Client: The target is an HPP family protein from Bradyrhizobium: MYEFLQETVANNMTKSARSVAPEMTVGDLYRLFARDDYDAYPVLRDDVVVGFVTKLDALKTFAFTPDQMLPHYADRMGTTVDEIMSSEVIAVEPDVNLQRVLQLMVANRLKSLPVIDRYHHLLGIIAREDVMRALARCTKRQAPSFVPCETARRLRLV

The starting antibody Fv is: VH: EVQLVQSGAEVKEPGSSVKVSCKASGGTFRKYYISWVRQAPGQGLEWMGVIIPRSGFTNYAQKFQGRVTITADESTTTVYMELSSLRSDDTALYYCARDEKKRKGGYSYYAGFDPWGQGTLVTVSS VL: AIRMTQSPSSLSASVGDRVTITCRASQSIRRDLNWYQQKPGKAPKVLIYGADNLESGVPSRFSGSGSGTDFTLTISRLQPEDFATYYCQQYETYDSSFGGGTKVEIK

Co-folded model of the target and the binder:
Amino acid sequence: MYEFLQETVANNMTKSARSVAPEMTVGDLYRLFARDDYDAYPVLRDDVVVGFVTKLDALKTFAFTPDQMLPHYADRMGTTVDEIMSSEVIAVEPDVNLQRVLQLMVANRLKSLPVIDRYHHLLGIIAREDVMRALARCTKRQAPSFVPCETARRLRLV
Amino acid sequence: EVQLVQSGAEVKEPGSSVKVSCKASGGTFRKYYISWVRQAPGQGLEWMGVIIPRSGFTNYAQKFQGRVTITADESTTTVYMELSSLRSDDTALYYCARDEKKRKGGYSYYAGFDPWGQGTLVTVSS
Amino acid sequence: AIRMTQSPSSLSASVGDRVTITCRASQSIRRDLNWYQQKPGKAPKVLIYGADNLESGVPSRFSGSGSGTDFTLTISRLQPEDFATYYCQQYETYDSSFGGGTKVEIK
Repeated sequence: MYEFLQETVANNMTKSARSVAPEMTVGDLYRLFARDDYDAYPVLRDDVVVGFVTKLDALKTFAFTPDQMLPHYADRMGTTVDEIMSSEVIAVEPDVNLQRVLQLMVANRLKSLPVIDRYHHLLGIIAREDVMRALARCTKRQAPSFVPCETARRLRLV
Repeated sequence: EVQLVQSGAEVKEPGSSVKVSCKASGGTFRKYYISWVRQAPGQGLEWMGVIIPRSGFTNYAQKFQGRVTITADESTTTVYMELSSLRSDDTALYYCARDEKKRKGGYSYYAGFDPWGQGTLVTVSS
Repeated sequence: AIRMTQSPSSLSASVGDRVTITCRASQSIRRDLNWYQQKPGKAPKVLIYGADNLESGVPSRFSGSGSGTDFTLTISRLQPEDFATYYCQQYETYDSSFGGGTKVEIK
């Protein structure tokens, strides 16, 4: 567990290989989600993170549309990412510790966070799965209880 | 159009260091992800590390951690790779390469290393 | 780091043969896998990106498939210019790693 408290975003983030533009339609976004095994995309304008869009955000477009309104479904598919995305983006820089990431995820009920540089350009994504993988690694390699249990009591995550 | 031009071949003594340059032209240098990959004679590709010049972010392969340093100079649009404590099995062709980003409509994704530099042969005499 | 196991390490084939090369990741890399071709004295060249997307200018006899941990490169009708070494590469993480390579030789 002590080694986990020293883990950083940089060493555990996924390289964000994919992103979407604010003007992308929900129809095109839905096709991406249907094909790809991703739960969310960062939204970039001129390579700067301006938003974050999830499968749930896309599905909300249909949650309040009556079944008899098929032309309205077609209109909903033309809605743009910037109309449904989270514009209040919670993000971290690569040197941030994973404990801080956990705090942000819990406080804001987030499954993942974009990783940005100081100019707000996208570097990657840190997801709940990445944090869980790091925690499993540190627990597996941890020496018997004598050393790590006694030095970082309030920062332990078990 | 992005091009990567590397410094010339070098012959080195064991225990010394080598610093290879990779000058980029075209595109926006600070946005590039530049990786270094080496290939020993008759062997496969071996990833060494990456830099993102705009952030200074680096990540190195475990094998080279402590011996490799990758730096960037935005004013000259040049990336450098320095390998220290050279030994004969460091004889290889050293490439720099950019991680290519593609865009289709409003969708962006990375699509492998392109372009590659021409390679720099580093020979460590035994 | 994610370990990429590529097989076979070499194979002999004739022009017109169907060739299959496999790559296995030590953990899921989703579809974040590229295939490269390298000829002697040249830098590697991207053939396939994102597991199954053909790079512009690459002949349609090349195809990729797979997701998660198991991936395949297929050459449907081997041509004389396809005798080369092929590498897979994961790019799920920054410590991007290559498979050991598959040398395709003339029989």

Consultant: Every structure and binding effect here is a model's prediction, with no experiment behind it.

Client: The first step combines H:Arg30→Ser, H:Asp99→Gly, H:Gly106→Leu and H:Tyr107→Lys, numbered sequentially along each chain. What happens?

Consultant: Predicted affinity falls sharply, and no reliable pose emerges. In the parent sequence, our best so far, H:Asp99 pairs with target Lys15, H:Gly106 bonds backbone to backbone with Ala21, and H:Tyr107 hydrogen-bonds to Arg18 and Asp36. Losing an acid and placing lysine beside Arg18 may both hurt. Throughout, unprefixed residues are the target's.

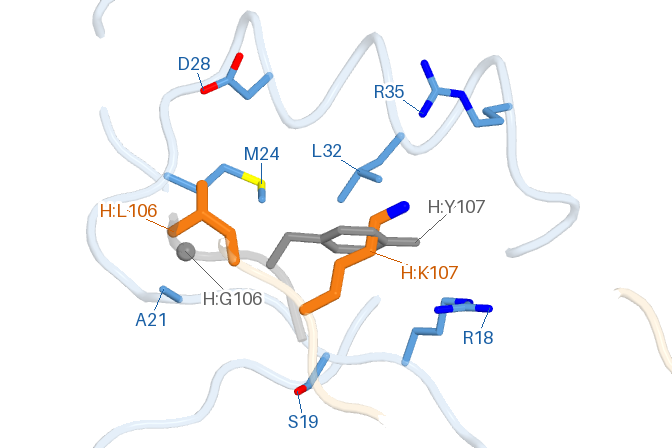
H:Tyr107→Lys and H:Gly106→Leu near Arg18, Ala21 and Leu32, with old side chains gray, new ones orange and target residues blue. Throughout, dashed lines are the polar contacts of just the one model drawn; only those that persist from model to model count as bonds in the text.

Client: What about H:Arg30→Lys, H:Ser55→Lys, L:Tyr91→Leu and L:Tyr94→Phe?

Consultant: These are predicted to be very damaging, leaving the placement uncertain. In the parent sequence, H:Ser55 rests against Asp117, while L:Tyr94 lies on Met13 and Lys15 and hydrogen-bonds to the Leu123 backbone. Phenylalanine lacks tyrosine's hydroxyl, but no single swap can be blamed.

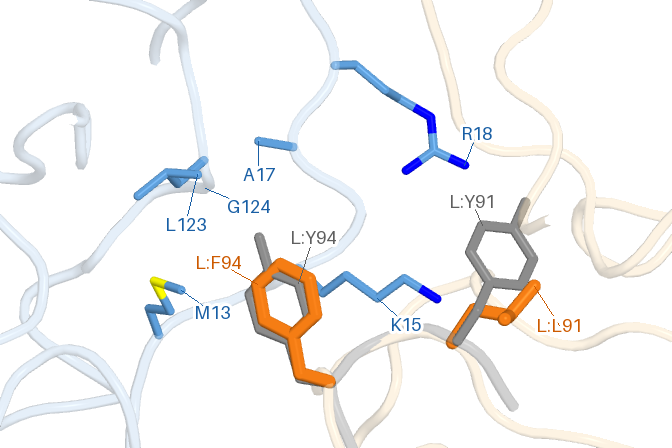
L:Tyr94→Phe and L:Tyr91→Leu near Met13, Lys15 and Leu123.

Client: And L:Glu92→Leu alone, in CDR-L3?

Consultant: It is predicted to be helpful and joins the parent sequence. The backbone hydrogen bond to Lys15 stays, and leucine adds packing against Thr14. That nonpolar contact probably explains the gain, even though H:Lys101 loses its salt bridge to Asp47.

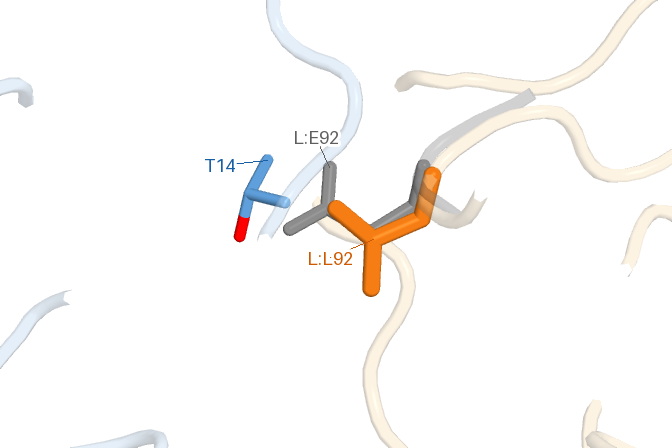
L:Glu92→Leu beside Thr14.

Client: How do H:Phe57→Leu, H:Lys101→Arg, H:Tyr110→Leu and L:Tyr94→Trp fare?

Consultant: They are predicted to be tolerated, with no clear gain, so the parent sequence stands. H:Leu57 keeps Pro94 but trades Met13 and Leu123 for Leu155 and Leu157. H:Leu110 gives up Ser16, and L:Trp94 loses Leu123. New hydrogen bonds, including one from H:Arg101 to the Ala17 backbone, may compensate.

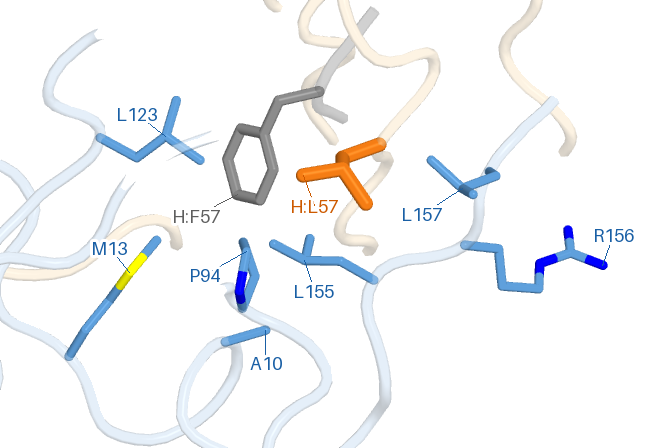
H:Phe57→Leu among Met13, Pro94, Leu123, Leu155 and Leu157.

Client: Next come H:Phe57→Trp, H:Gly106→Glu and L:Tyr94→Thr.

Consultant: The combination is predicted to be severely harmful. H:Trp57 keeps the same partners, but L:Thr94 loses Leu123 and bonds to the Ala10 backbone instead. H:Glu106, in CDR-H3, packs against Ala21 and Met24 while bringing its negative charge near Asp28. Repulsion there could contribute.

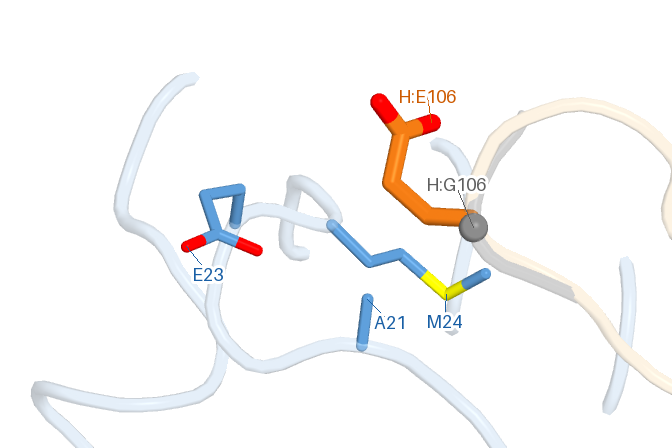
H:Gly106→Glu near Ala21, Glu23 and Met24.

Client: What follows from H:Ser55→Gly, L:Arg30→Asn, L:Leu92→Phe and L:Tyr94→Arg?

Consultant: A large fall in predicted affinity, with no dependable pose. The swaps alter residues that touch Asp117, Tyr38, Thr14 and Met13, respectively. Arginine at L:94 might sit poorly beside the positive Lys15, though its share is unknown.

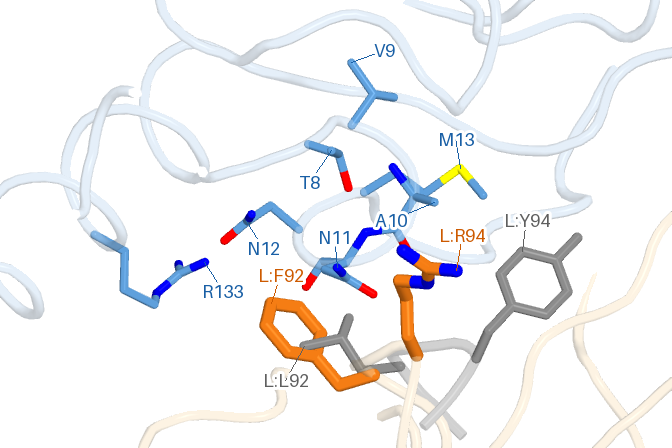
L:Tyr94→Arg and L:Leu92→Phe laid onto the parent sequence's pose, near Asn11, Met13 and Arg133.

Client: Consider H:Arg103→Asp, H:Lys104→Glu, H:Ser108→Tyr and L:Tyr91→Asp.

Consultant: Predicted affinity rises, and all four enter the parent sequence. H:Tyr108 retains the backbone bond to Ser19 and adds packing against Ser19, Val20, Ala21 and Leu44. L:Asp91 forms a salt bridge with Lys15, which the tyrosine only grazed. H:103 loses its bridge to Asp47, but H:Lys101 regains one, and neither new heavy-chain acid makes a lasting contact. Better nonpolar coverage and charge pairing are plausible reasons, but the credit is shared.

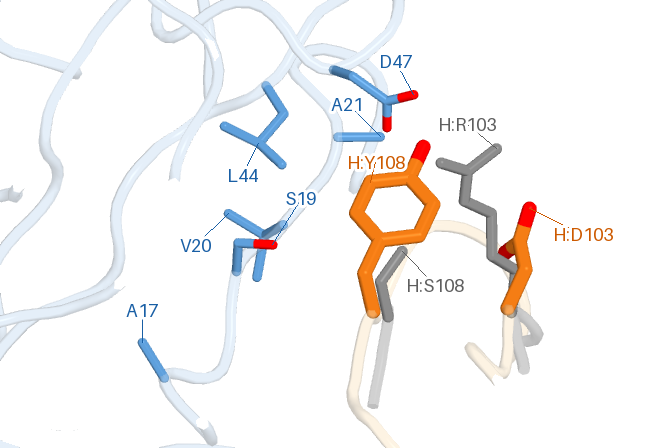
H:Ser108→Tyr and H:Arg103→Asp with Ser19, Val20, Ala21, Leu44 and Asp47.

Client: Does H:Pro53→Ile, in CDR-H2, change anything?

Consultant: It is predicted to be harmless but no real improvement, so proline stays. Neither residue holds a contact with the target. Neighboring H:Arg54 loses its salt bridge to Asp47 at little apparent cost.

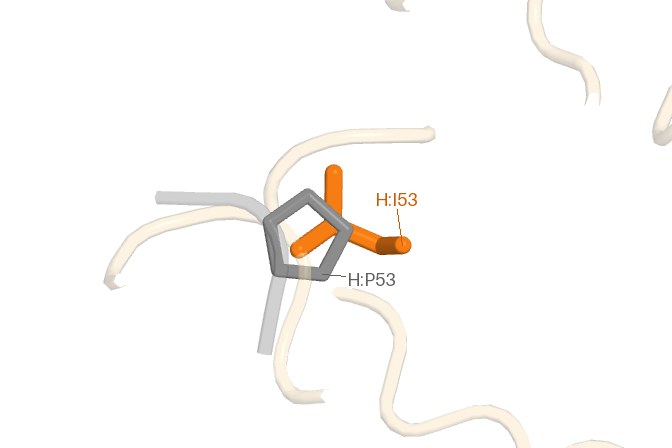
H:Pro53→Ile, with no target residue close enough to be drawn.

Client: How about H:Asp99→Thr, H:Tyr107→Arg and L:Leu92→Arg?

Consultant: This step is predicted to be damaging. H:Thr99 gives up the bridge to Lys15. H:Arg107 still packs on Arg18 and Leu32, but loses the tyrosine's hydrogen bonds and brings positive charge near Arg18 and Arg35. L:Arg92 gains a bridge to Asp130, yet sits near Arg133. The new bonds apparently cannot offset the losses and repulsion.

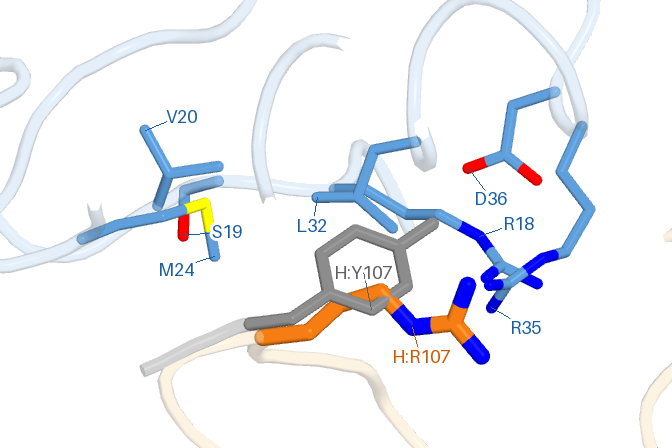
H:Tyr107→Arg among Arg18, Leu32, Arg35 and Asp36.

Client: What do H:Tyr33→Ile, H:Ile52→Val and H:Thr58→Ile do?

Consultant: Together they are predicted to be advantageous, and they are carried forward. H:Val52 packs against Leu123, which the isoleucine hardly reached, and L:Leu92 gains a backbone bond to Ser16. H:Ile33 loses the tyrosine's bond to the Leu122 backbone, and H:58 has no steady contact before or after. The smaller side chains may let the binder settle closer, though the contacts explain the gain only partly.

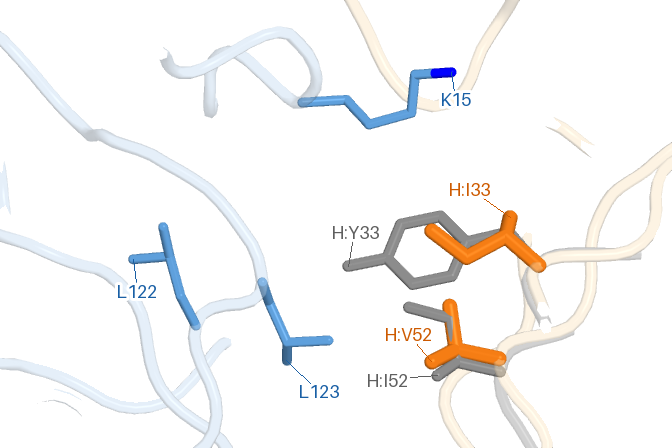
H:Tyr33→Ile and H:Ile52→Val near Lys15, Leu122 and Leu123.

Client: Now take H:Lys101→Arg, H:Tyr107→His, H:Tyr108→Ser and L:Asp91→Tyr.

Consultant: Predicted affinity falls steeply, and the model finds no convincing pose. This reverses the swaps that brought packing on Val20 and Leu44 and a bridge to Lys15, while also replacing the tyrosine on Arg18 and Leu32. H:Arg101 is a weaker suspect, having appeared in a tolerated combination.

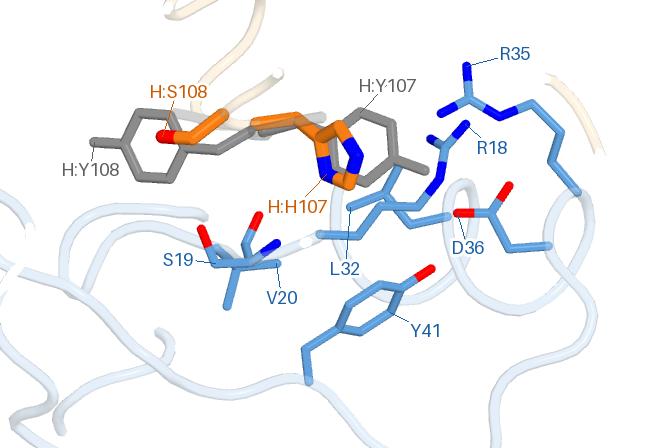
H:Tyr107→His and H:Tyr108→Ser near Arg18, Val20, Leu32 and Asp36.

Client: And H:Tyr109→Phe by itself?

Consultant: That is predicted to be tolerated, with essentially no change, and the parent sequence keeps tyrosine. Both rings pack against Arg18, so the hydroxyl seems dispensable.

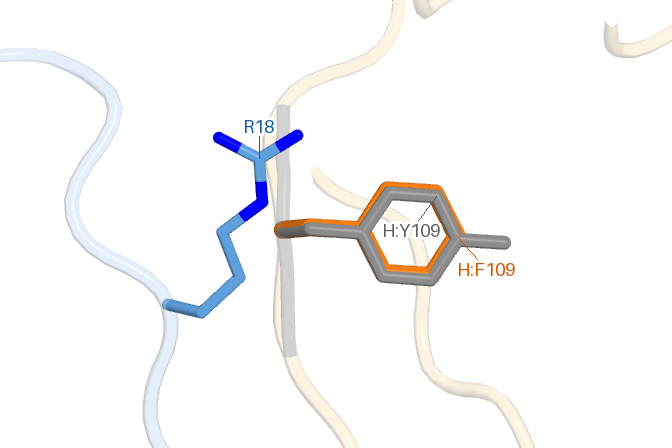
H:Tyr109→Phe beside Arg18.

Client: What does H:Gly105→Ser do in CDR-H3?

Consultant: It is predicted to be highly harmful. Glycine only brushes Met24, and serine holds no contact, but the pose moves. H:Gly106 loses its bond to Ala21, H:Tyr107 its packing on Arg18, and H:Lys101 its bridge to Asp47. The loop may need a backbone shape that glycine adopts more easily.

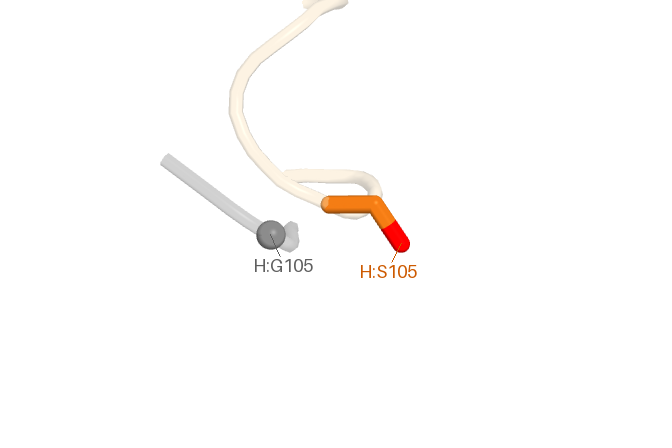
H:Gly105→Ser with the old binder laid onto the new pose and no target residue close enough to be drawn.

Client: What about H:Lys31→Arg, H:Tyr107→Thr, L:Gln27→Trp and L:Asp32→His?

Consultant: Predicted affinity falls. H:Arg31 gains a bridge to Asp47, and L:Trp27 packs on Met132, Arg133 and Ala136. However, H:Thr107 bonds to Arg18 in place of Asp36, and L:His32 gives up a bridge to Arg18 and a bond to Ser16 while gaining one to Tyr38. L:Asp91 also loses Lys15, and H:Tyr108 some packing. Added contacts at the edge seem not to repay losses at the center.

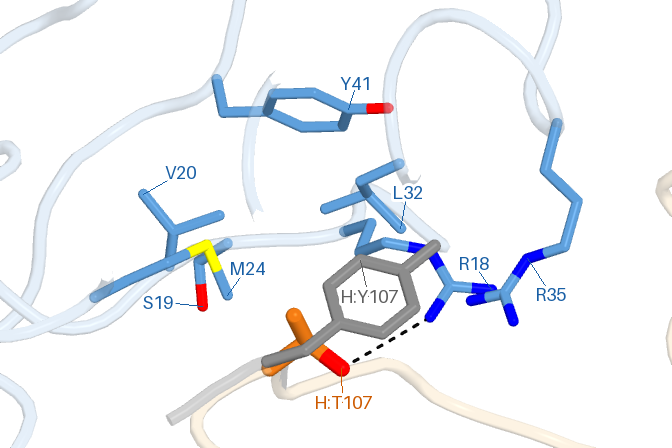
H:Tyr107→Thr near Arg18, Leu32 and Arg35.

Client: How do H:Gly106→Asp, L:Arg30→Asn, L:Leu92→Ile and L:Tyr94→His turn out?

Consultant: They are predicted to be strongly damaging. The pose shifts, L:His94 loses Leu123, and both L:92 and L:32 lose their hydrogen bonds to Ser16. H:Asp106 keeps the Ala21 bond and adds packing on Met24, while L:Asn30 still touches Tyr38. Every step replacing H:Gly106 fares badly, suggesting a need for glycine, though none tests it alone.

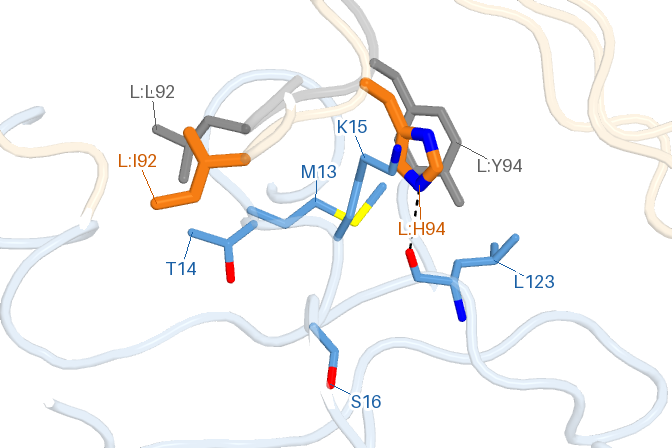
L:Tyr94→His and L:Leu92→Ile near Met13, Thr14, Lys15, Ser16 and Leu123.

Client: Which design is best overall?

Consultant: The one carrying L:Glu92→Leu, H:Arg103→Asp, H:Lys104→Glu, H:Ser108→Tyr, L:Tyr91→Asp, H:Tyr33→Ile, H:Ile52→Val and H:Thr58→Ile. It is predicted to bind far better than the starting design, with a confidently modelled interface.

Its sequence is: VH: EVQLVQSGAEVKEPGSSVKVSCKASGGTFRKYIISWVRQAPGQGLEWMGVIVPRSGFINYAQKFQGRVTITADESTTTVYMELSSLRSDDTALYYCARDEKKDEGGYYYYAGFDPWGQGTLVTVSS VL: AIRMTQSPSSLSASVGDRVTITCRASQSIRRDLNWYQQKPGKAPKVLIYGADNLESGVPSRFSGSGSGTDFTLTISRLQPEDFATYYCQQDLTYDSSFGGGTKVEIK

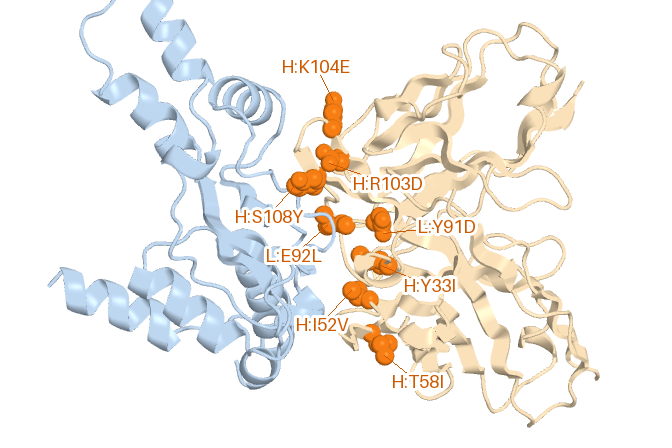
The whole final complex, with the target pale blue, the binder pale orange and side chains that differ from the start as orange spheres.

Client: So what does this target want from a binder?

Consultant: The predictions favor a grip on its loop from Met13 to Ala21, with backbone hydrogen bonds from L:92, H:106 and H:108. They favor acids facing the loop's positive charges: H:Asp99 and L:Asp91 for Lys15, and L:Asp32 for Arg18. Across from Asp47 sit the basic H:Arg54 and H:Lys101, although those bridges come and go.

Packing comes from leucine at L:92 against Thr14, tyrosine at H:107 against Arg18 and Leu32, tyrosine at H:108 over Val20 and Leu44, and either tyrosine or phenylalanine at H:109. H:Val52, H:Phe57 and L:Tyr94 cover the nonpolar patch of Met13, Pro94 and Leu123, with some room for substitution.

The predictions argue against replacing H:Gly105. Less firmly, since those swaps come in groups, they argue against replacing H:Gly106 or H:Tyr107, putting positive charge near Arg18 and Arg35, or removing the acids that hold Lys15 and Arg18.